The target is a Ni/Fe hydrogenase from the Bacteroidota/Chlorobiota group.

Target sequence: MKNLNHKTTRIFGIGNSARQDDGLGWAFLDEIQRKGIFKGELHYCYQLNIEDAELVADAEKVIFADAYASDLSEGYKIEECKTNGEISYTTHALSPEAILALCENVYGKKPEAYVLKIKGFEWELSEGLTESAKQNLSGALEKVSEFL

Starting binder: SRARARRRARALRRAANLARYIERVEGLHPRNVQEILDMLRGTAPSGEVLTPEEAAEALEELNEAFAWYMQQLARLMRHILSQ

All structures and outcomes here come from computation, and none from measurement.

## Mutant 1

The binder's His79, on its second helix, was changed to Phe. The histidine had rested against target Glu51 and hydrogen-bonded to target Glu54.

Predicted affinity was much lower than for the starting design, which remained the baseline. No reliable binding mode emerged. Phe cannot form that hydrogen bond, which may have mattered in this particular sequence.

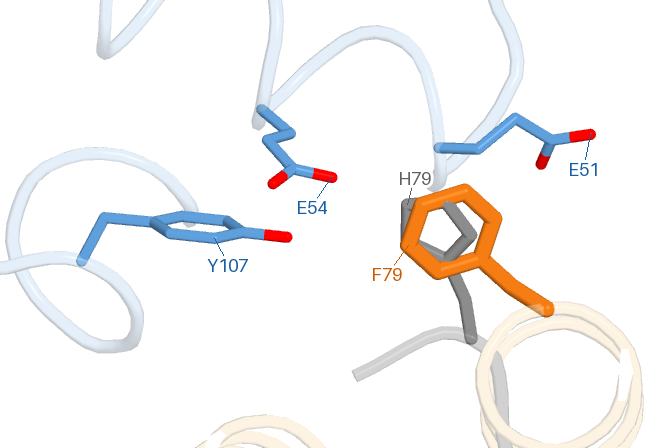
His79 to Phe near Glu51, Glu54 and Tyr107, with the old side chain gray, the new one orange and target residues blue. These views use one predicted model apiece and draw its polar contacts as dashes; the text goes by what most predictions agree on, which may be fewer bonds.

## Mutant 2

Also on the second helix, Leu76 was changed to Gln. It had been nestled against target Ile50 and Leu102.

The mutant underperformed badly in silico and could not be placed with confidence. A polar amide is probably a poor partner for these hydrophobic side chains.

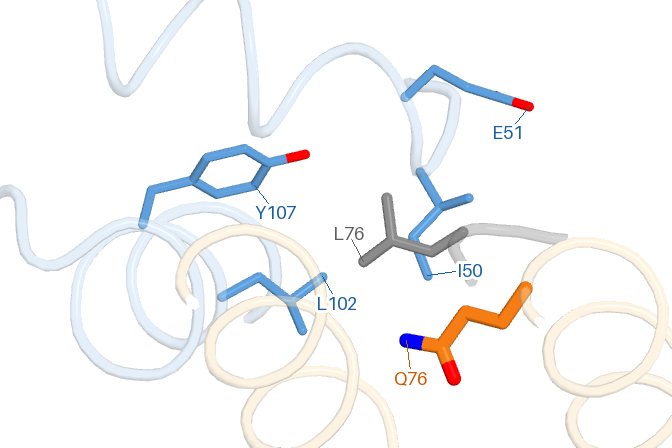
Leu76 to Gln, overlaid on the baseline pose near target Ile50 and Leu102.

## Mutant 3

This mutant combined Arg24 to Gln, Leu73 to Ile and Leu76 to Tyr. Arg24, on the first helix, had hydrogen-bonded to target Asn105. Leu73 had grazed target Leu102, and Leu76 had met Ile50 and Leu102.

Predicted affinity fell sharply, leaving the pose uncertain. Tyr may be too bulky for leucine's place, though the other changes could share the blame.

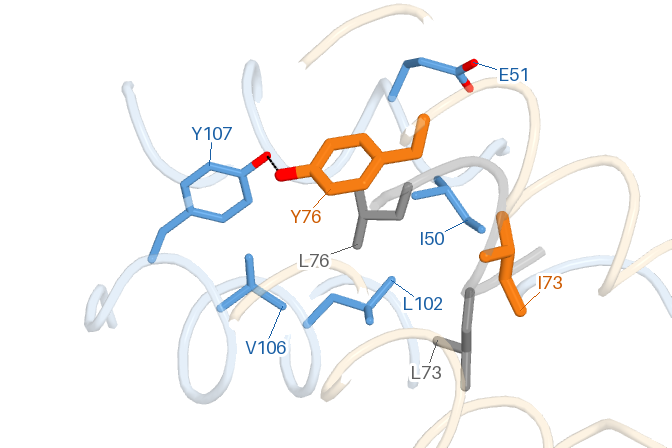
Leu76 to Tyr and Leu73 to Ile near target Ile50 and Leu102.

## Mutant 4

Next came Arg14 to Gln, Glu64 to Asp and Leu73 to Val. Arg14 had leaned on target Tyr107, while Glu64 and Leu73 had only brushed His92 and Leu102, respectively.

Predicted affinity was essentially unchanged, so the baseline stayed. Gln14 still met Tyr107, Asp64 skimmed His92 and Val73 skimmed Ile50, while binder Tyr69 lost touch with target Leu94. The Tyr107 contact apparently did not need a positive charge.

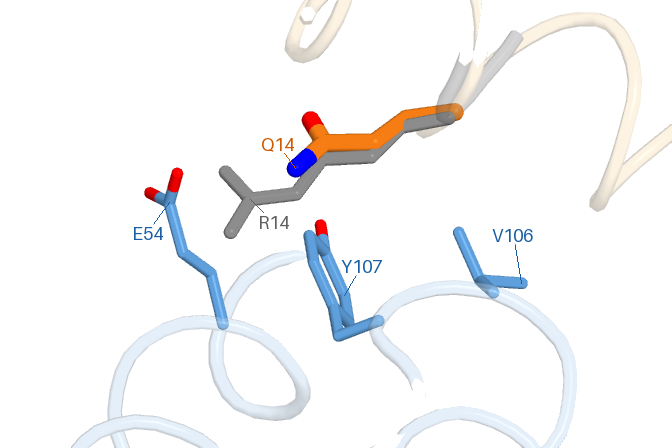
Arg14 to Gln near target Val106 and Tyr107.

## Mutant 5

Leu18, which lay against target Val106 from the first helix, was changed to Asn.

In silico, the mutant fell far short of the baseline and had no dependable pose. Asn is shorter and polar, so it likely failed to replace leucine's hydrophobic cover over the valine.

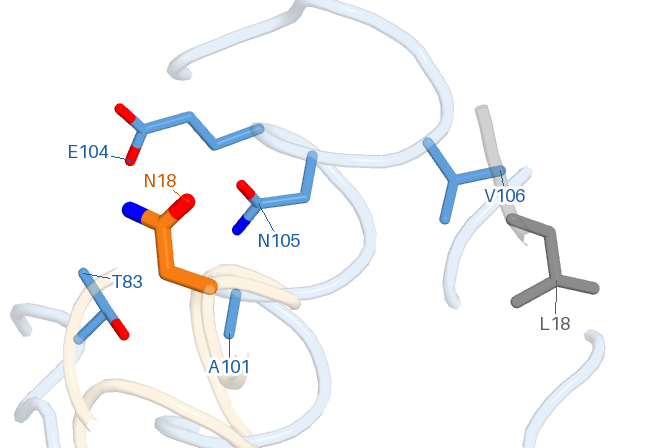
Leu18 to Asn, overlaid on the baseline pose near target Asn105 and Val106.

## Mutant 6

The changes were Glu26 to Lys, Glu64 to Ala and Leu76 to Phe. Glu26 had no lasting partner, Glu64 had grazed target His92, and Leu76 had sat against Ile50 and Leu102.

The mutant underperformed heavily in silico, with no convincing complex. Phe keeps the hydrophobic character, so position 76 may also demand leucine's shape, although this change was not tested alone.

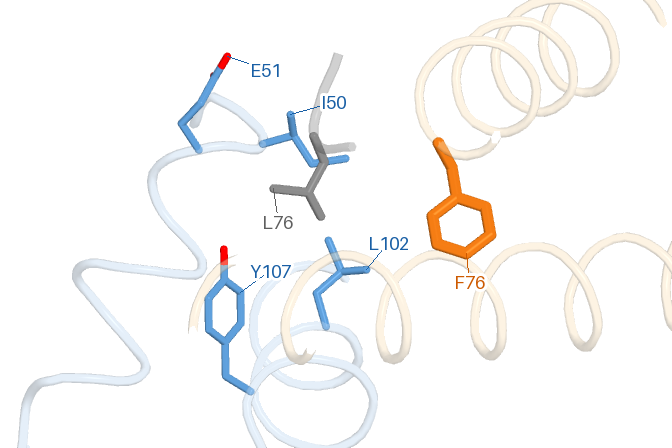
Leu76 to Phe, overlaid on the baseline pose near target Ile50 and Leu102.

## Mutant 7

Arg24 to Glu came with Arg31 to Gln and Gln72 to Arg. Arg24 had hydrogen-bonded to target Asn105, Arg31 had formed a salt bridge with Glu86, and Gln72 had rested on Ile50.

Predicted affinity was far lower, and the binder's position was unresolved. Giving up the arginines' polar contacts or putting a charge beside Ile50 could each have hurt.

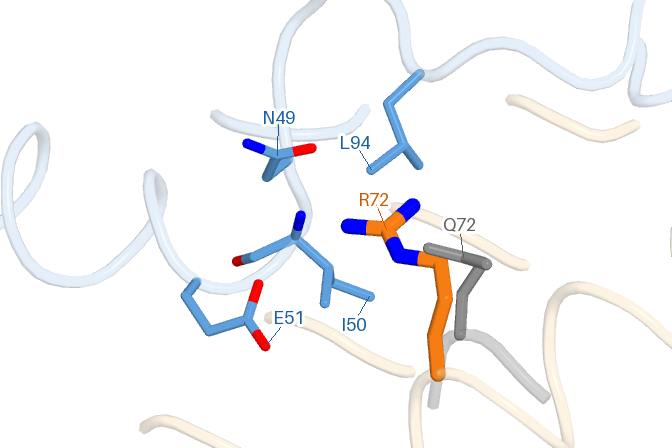
Gln72 to Arg, overlaid on the baseline pose near target Ile50 and Leu94.

## Mutant 8

Pro30, in the first helix, was changed to Glu. The proline had made no consistent contact with the target.

This mutant outperformed the baseline by a wide margin in silico and replaced it. Glu30 also stayed clear of the target. Elsewhere, binder Tyr21 gained contact with target Ile87, and Leu76 lost contact with Leu102. These shifts hardly explain the gain. Proline lacks a backbone NH, so replacing it may have steadied the helix.

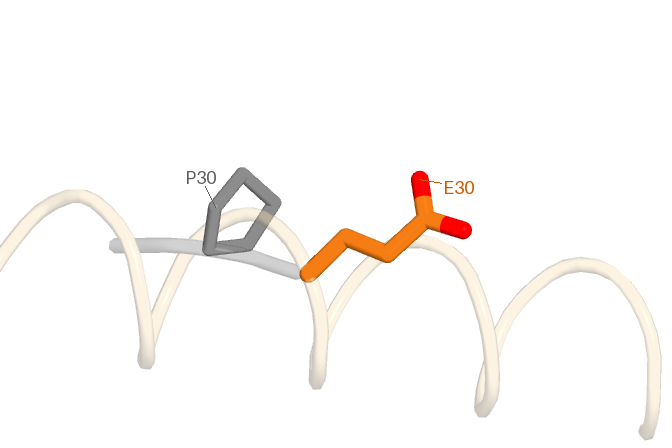
Pro30 to Glu, with no target residue close enough to draw.

## Mutant 9

The changes were Arg14 to Tyr, Met39 to Gln and His79 to Phe. Arg14 had touched target Tyr107, and Met39 had no regular partner. His79 had lain against Glu51 and Glu54, hydrogen-bonding to the latter.

Predicted affinity was higher, and all three changes entered the baseline. Tyr14 reached both Val106 and Tyr107, plausibly widening the hydrophobic contact, while Gln39 remained off the interface. Phe79 met both glutamates without a hydrogen bond, and binder Gln72 loosened from target Ile50. No single change can take the credit, but Phe79, so costly in mutant 1, was tolerated in this setting.

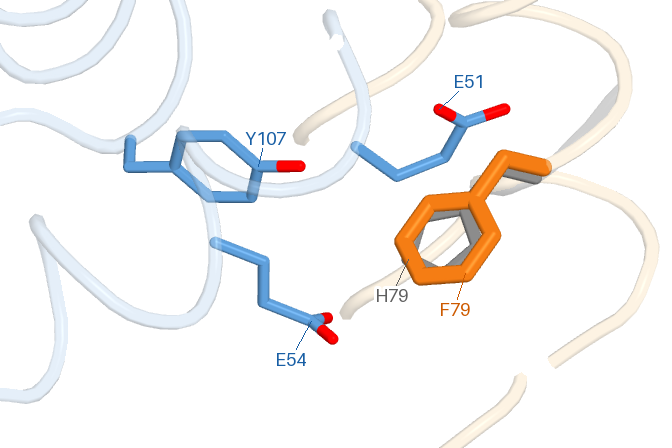
His79 to Phe near target Glu51, Glu54 and Tyr107.

## Mutant 10

On the second helix, Tyr69 was changed to Phe. Its ring had sat against Tyr89 and Leu94 in a target loop.

The mutant matched the baseline in silico and was not kept. Phe69 retained those partners and added Ile87, suggesting that the hydroxyl was dispensable.

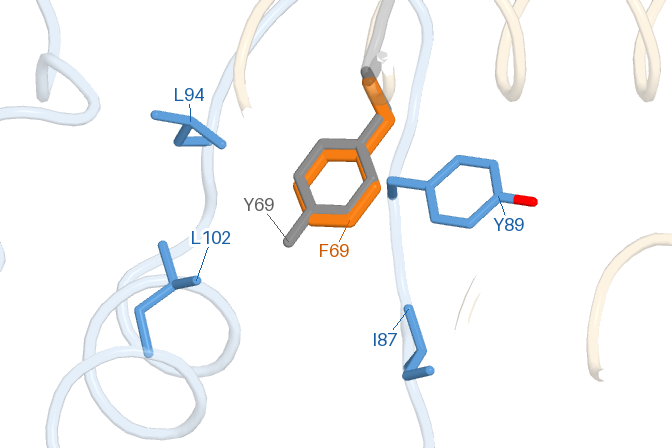
Tyr69 to Phe near target Ile87, Tyr89 and Leu94.

## Mutant 11

This mutant carried Leu18 to Pro, Arg24 to Asp and Leu62 to Met. Leu18 had covered target Val106, Arg24 had hydrogen-bonded to Asn105, and Leu62 had brushed Tyr89.

Predicted affinity dropped steeply, and no trustworthy pose remained. Losing Leu18 was again a likely cause, and proline may also have distorted the helix. Asp24 cannot donate arginine's hydrogen bond either.

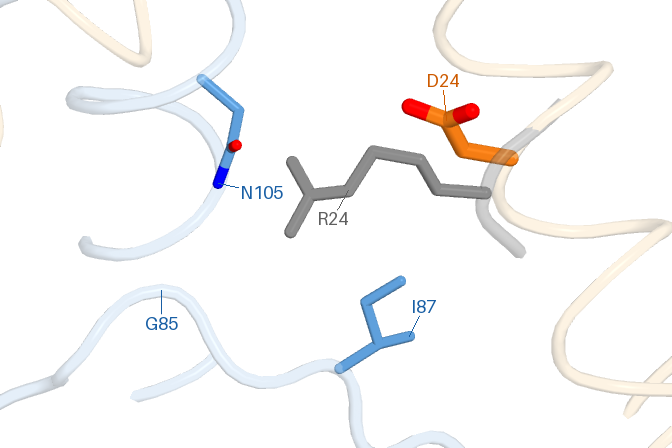
Arg24 to Asp, overlaid on the baseline pose near target Ile87 and Asn105.

## Mutant 12

Leu73, in glancing contact with target Ile50 and Leu102, was changed to Trp.

Predicted affinity stayed about level, and the baseline stood. Trp73 only skimmed Ile87 and Leu102, while binder Leu76 regained Leu102. With both Val and Trp tolerated, position 73 seemed to lie at a roomy edge of the interface.

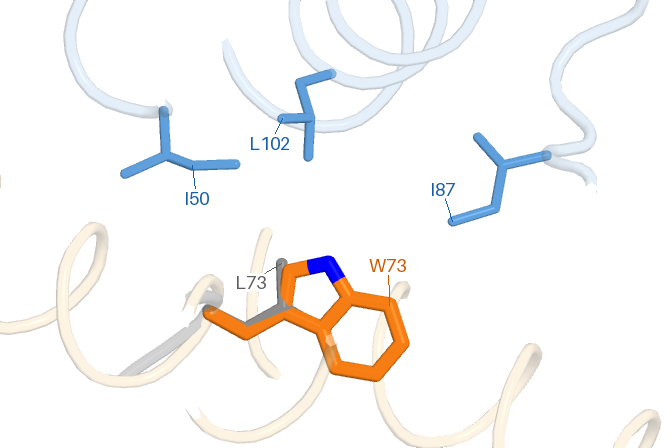
Leu73 to Trp near target Ile50, Ile87 and Leu102.

## Mutant 13

Asn63 to Asp was combined with Tyr69 to Phe and Phe79 to Leu. Asn63 had no stable partner, Tyr69 had met target Tyr89 and Leu94, and Phe79 had met Glu51 and Glu54.

The mutant was on a par with the baseline in silico and was set aside. Asp63 stayed off the target, Phe69 kept tyrosine's partners, and Leu79 reached only Glu51. Contact with Glu54 appeared optional here.

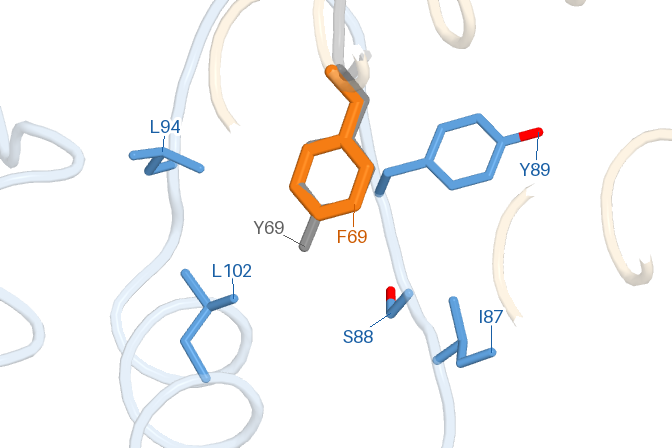
Tyr69 to Phe near target Tyr89 and Leu94.

## Mutant 14

The changes were Val25 to Ala, Tyr69 to Leu and Gln72 to Leu. Val25 had rested against target Ile87 and Tyr89, and Tyr69 against Tyr89 and Leu94. Gln72 had lightly touched Ile50 and Leu94.

The mutant strongly underperformed in silico, with no credible placement. Since Phe had been tolerated at position 69, losing the aromatic ring there was one plausible cause among several.

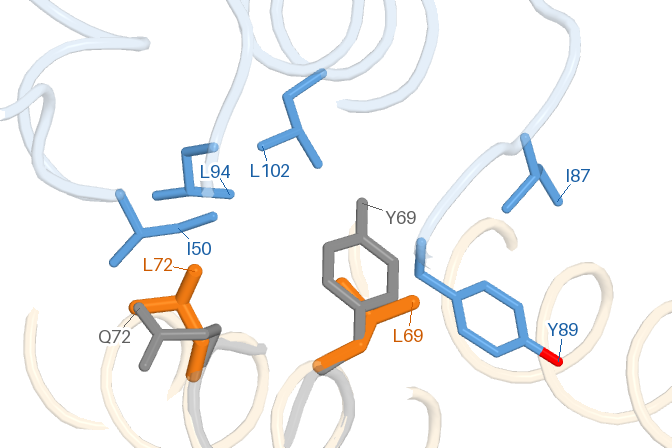
Tyr69 to Leu and Gln72 to Leu, overlaid on the baseline pose near target Ile50, Tyr89 and Leu94.

## Mutant 15

Val25 to Ala was then made alone, trimming the side chain that met target Ile87 and Tyr89.

Predicted affinity hardly moved, and the baseline was retained. Ala25 kept Ile87 but lost Tyr89, and binder Leu76 picked up target Leu102. Mutant 14's decline therefore probably involved position 69 or 72.

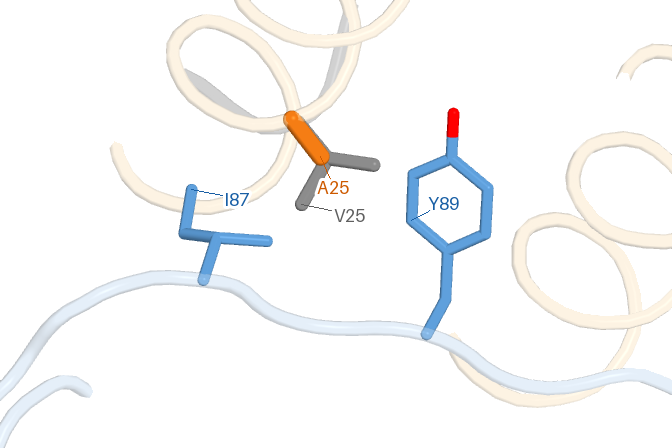
Val25 to Ala near target Ile87 and Tyr89.

## Mutant 16

This mutant brought together Leu62 to Lys, Trp68 to Ser and Gln72 to Met. Trp68 had spread across target His92, Ala93 and Leu94. Leu62 had grazed Tyr89, and Gln72 had grazed Ile50 and Leu94.

In silico it performed much like the baseline, which stayed. Ser68 lost the tryptophan's contacts, but Met72 settled against Ile50 and Leu94, and binder Lys62 and His29 both met target Tyr89. These gains may have offset the missing ring, or Trp68 may have mattered less than its size suggested.

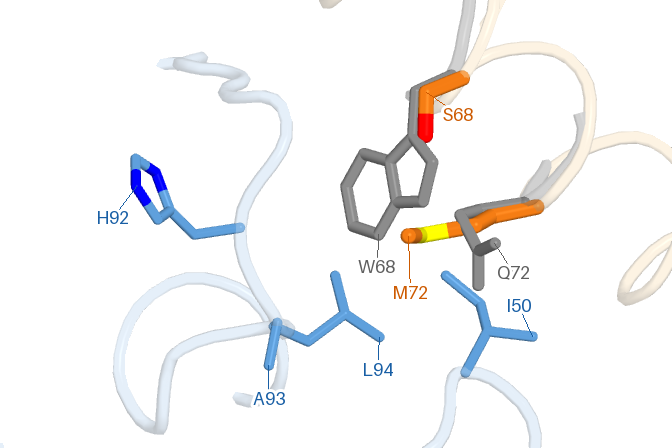
Trp68 to Ser and Gln72 to Met near target Ile50, His92, Ala93 and Leu94.

## Mutant 17

The changes were Asn17 to Trp, Tyr21 to Trp and Phe79 to Met. Asn17 had rested on target Val106 and hydrogen-bonded to its backbone. Tyr21 had met Ile87, Leu102 and Asn105, and Phe79 had met Glu51 and Glu54.

Predicted affinity was much lower, with no well-defined complex. Tryptophans on successive helical turns may have crowded the surface and displaced the backbone hydrogen bond, though Met79 cannot be cleared.

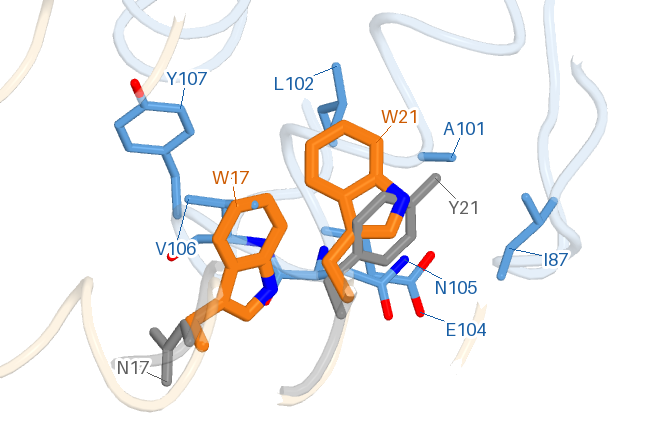
Tyr21 to Trp and Asn17 to Trp, overlaid on the baseline pose near target Leu102, Asn105 and Val106.

## Mutant 18

Arg41 to Asn came with Ala65 to Gly and Tyr69 to Phe. Arg41 had no persistent partner, Ala65 had sat against target Tyr89 and Thr90, and Tyr69 against Tyr89 and Leu94.

The mutant outperformed the baseline in silico, and its changes were kept. Asn41 stayed off the target, Gly65 skimmed Tyr89, Thr90 and His92, and Phe69 added Ile87. Binder His29 gained target Tyr89 as Val25 lost it, and Leu76 regained Leu102. Glycine may have let the loop settle differently. Phe69 alone had been neutral, so the gain probably required at least one of the other changes.

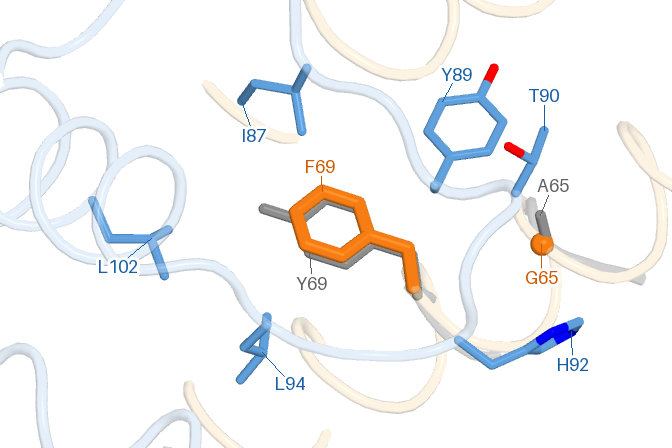
Tyr69 to Phe and Ala65 to Gly near target Ile87, Tyr89, Thr90 and Leu94.

## What the target wants

Mutant 18 was the best design overall, with a confidently modelled interface and much higher predicted affinity than the start. It carried Arg14 to Tyr, Pro30 to Glu, Met39 to Gln, Arg41 to Asn, Ala65 to Gly, Tyr69 to Phe and His79 to Phe.

Final binder: SRARARRRARALRYAANLARYIERVEGLHERNVQEILDQLNGTAPSGEVLTPEEAAEALEELNEGFAWFMQQLARLMRFILSQ

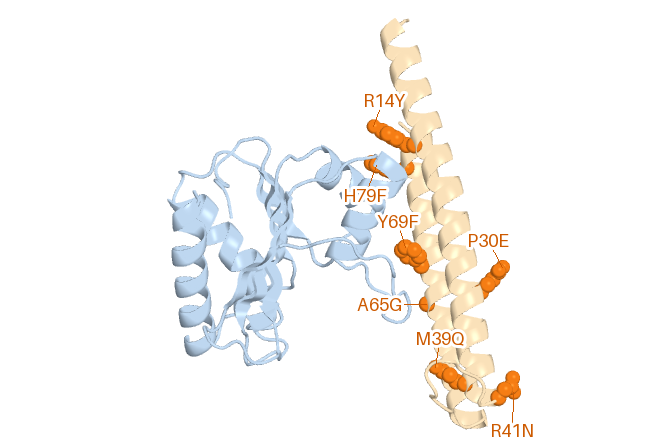
The final complex, with the target pale blue, the binder pale orange and the changed side chains as orange spheres.

The predictions most clearly favor leucines at binder positions 18 and 76, covering target Val106 and the Ile50 and Leu102 patch. They also favor an aromatic ring at 69 against the target's Tyr89 loop, and Glu over Pro at 30, away from the interface.

On weaker evidence from combined changes, they favor keeping binder Asn17, Tyr21 and Arg24 along target Asn105 and Val106, with Tyr14 beside Tyr107. Binder Arg75 formed a salt bridge with target Glu51 but was never varied. Positions 25 and 73 allowed some freedom, while the effect of Phe79 depended on the surrounding sequence.

The predictions argue against polar replacements for either key leucine and, less firmly, against aromatic rings at 76, paired tryptophans at 17 and 21, and proline within the first helix.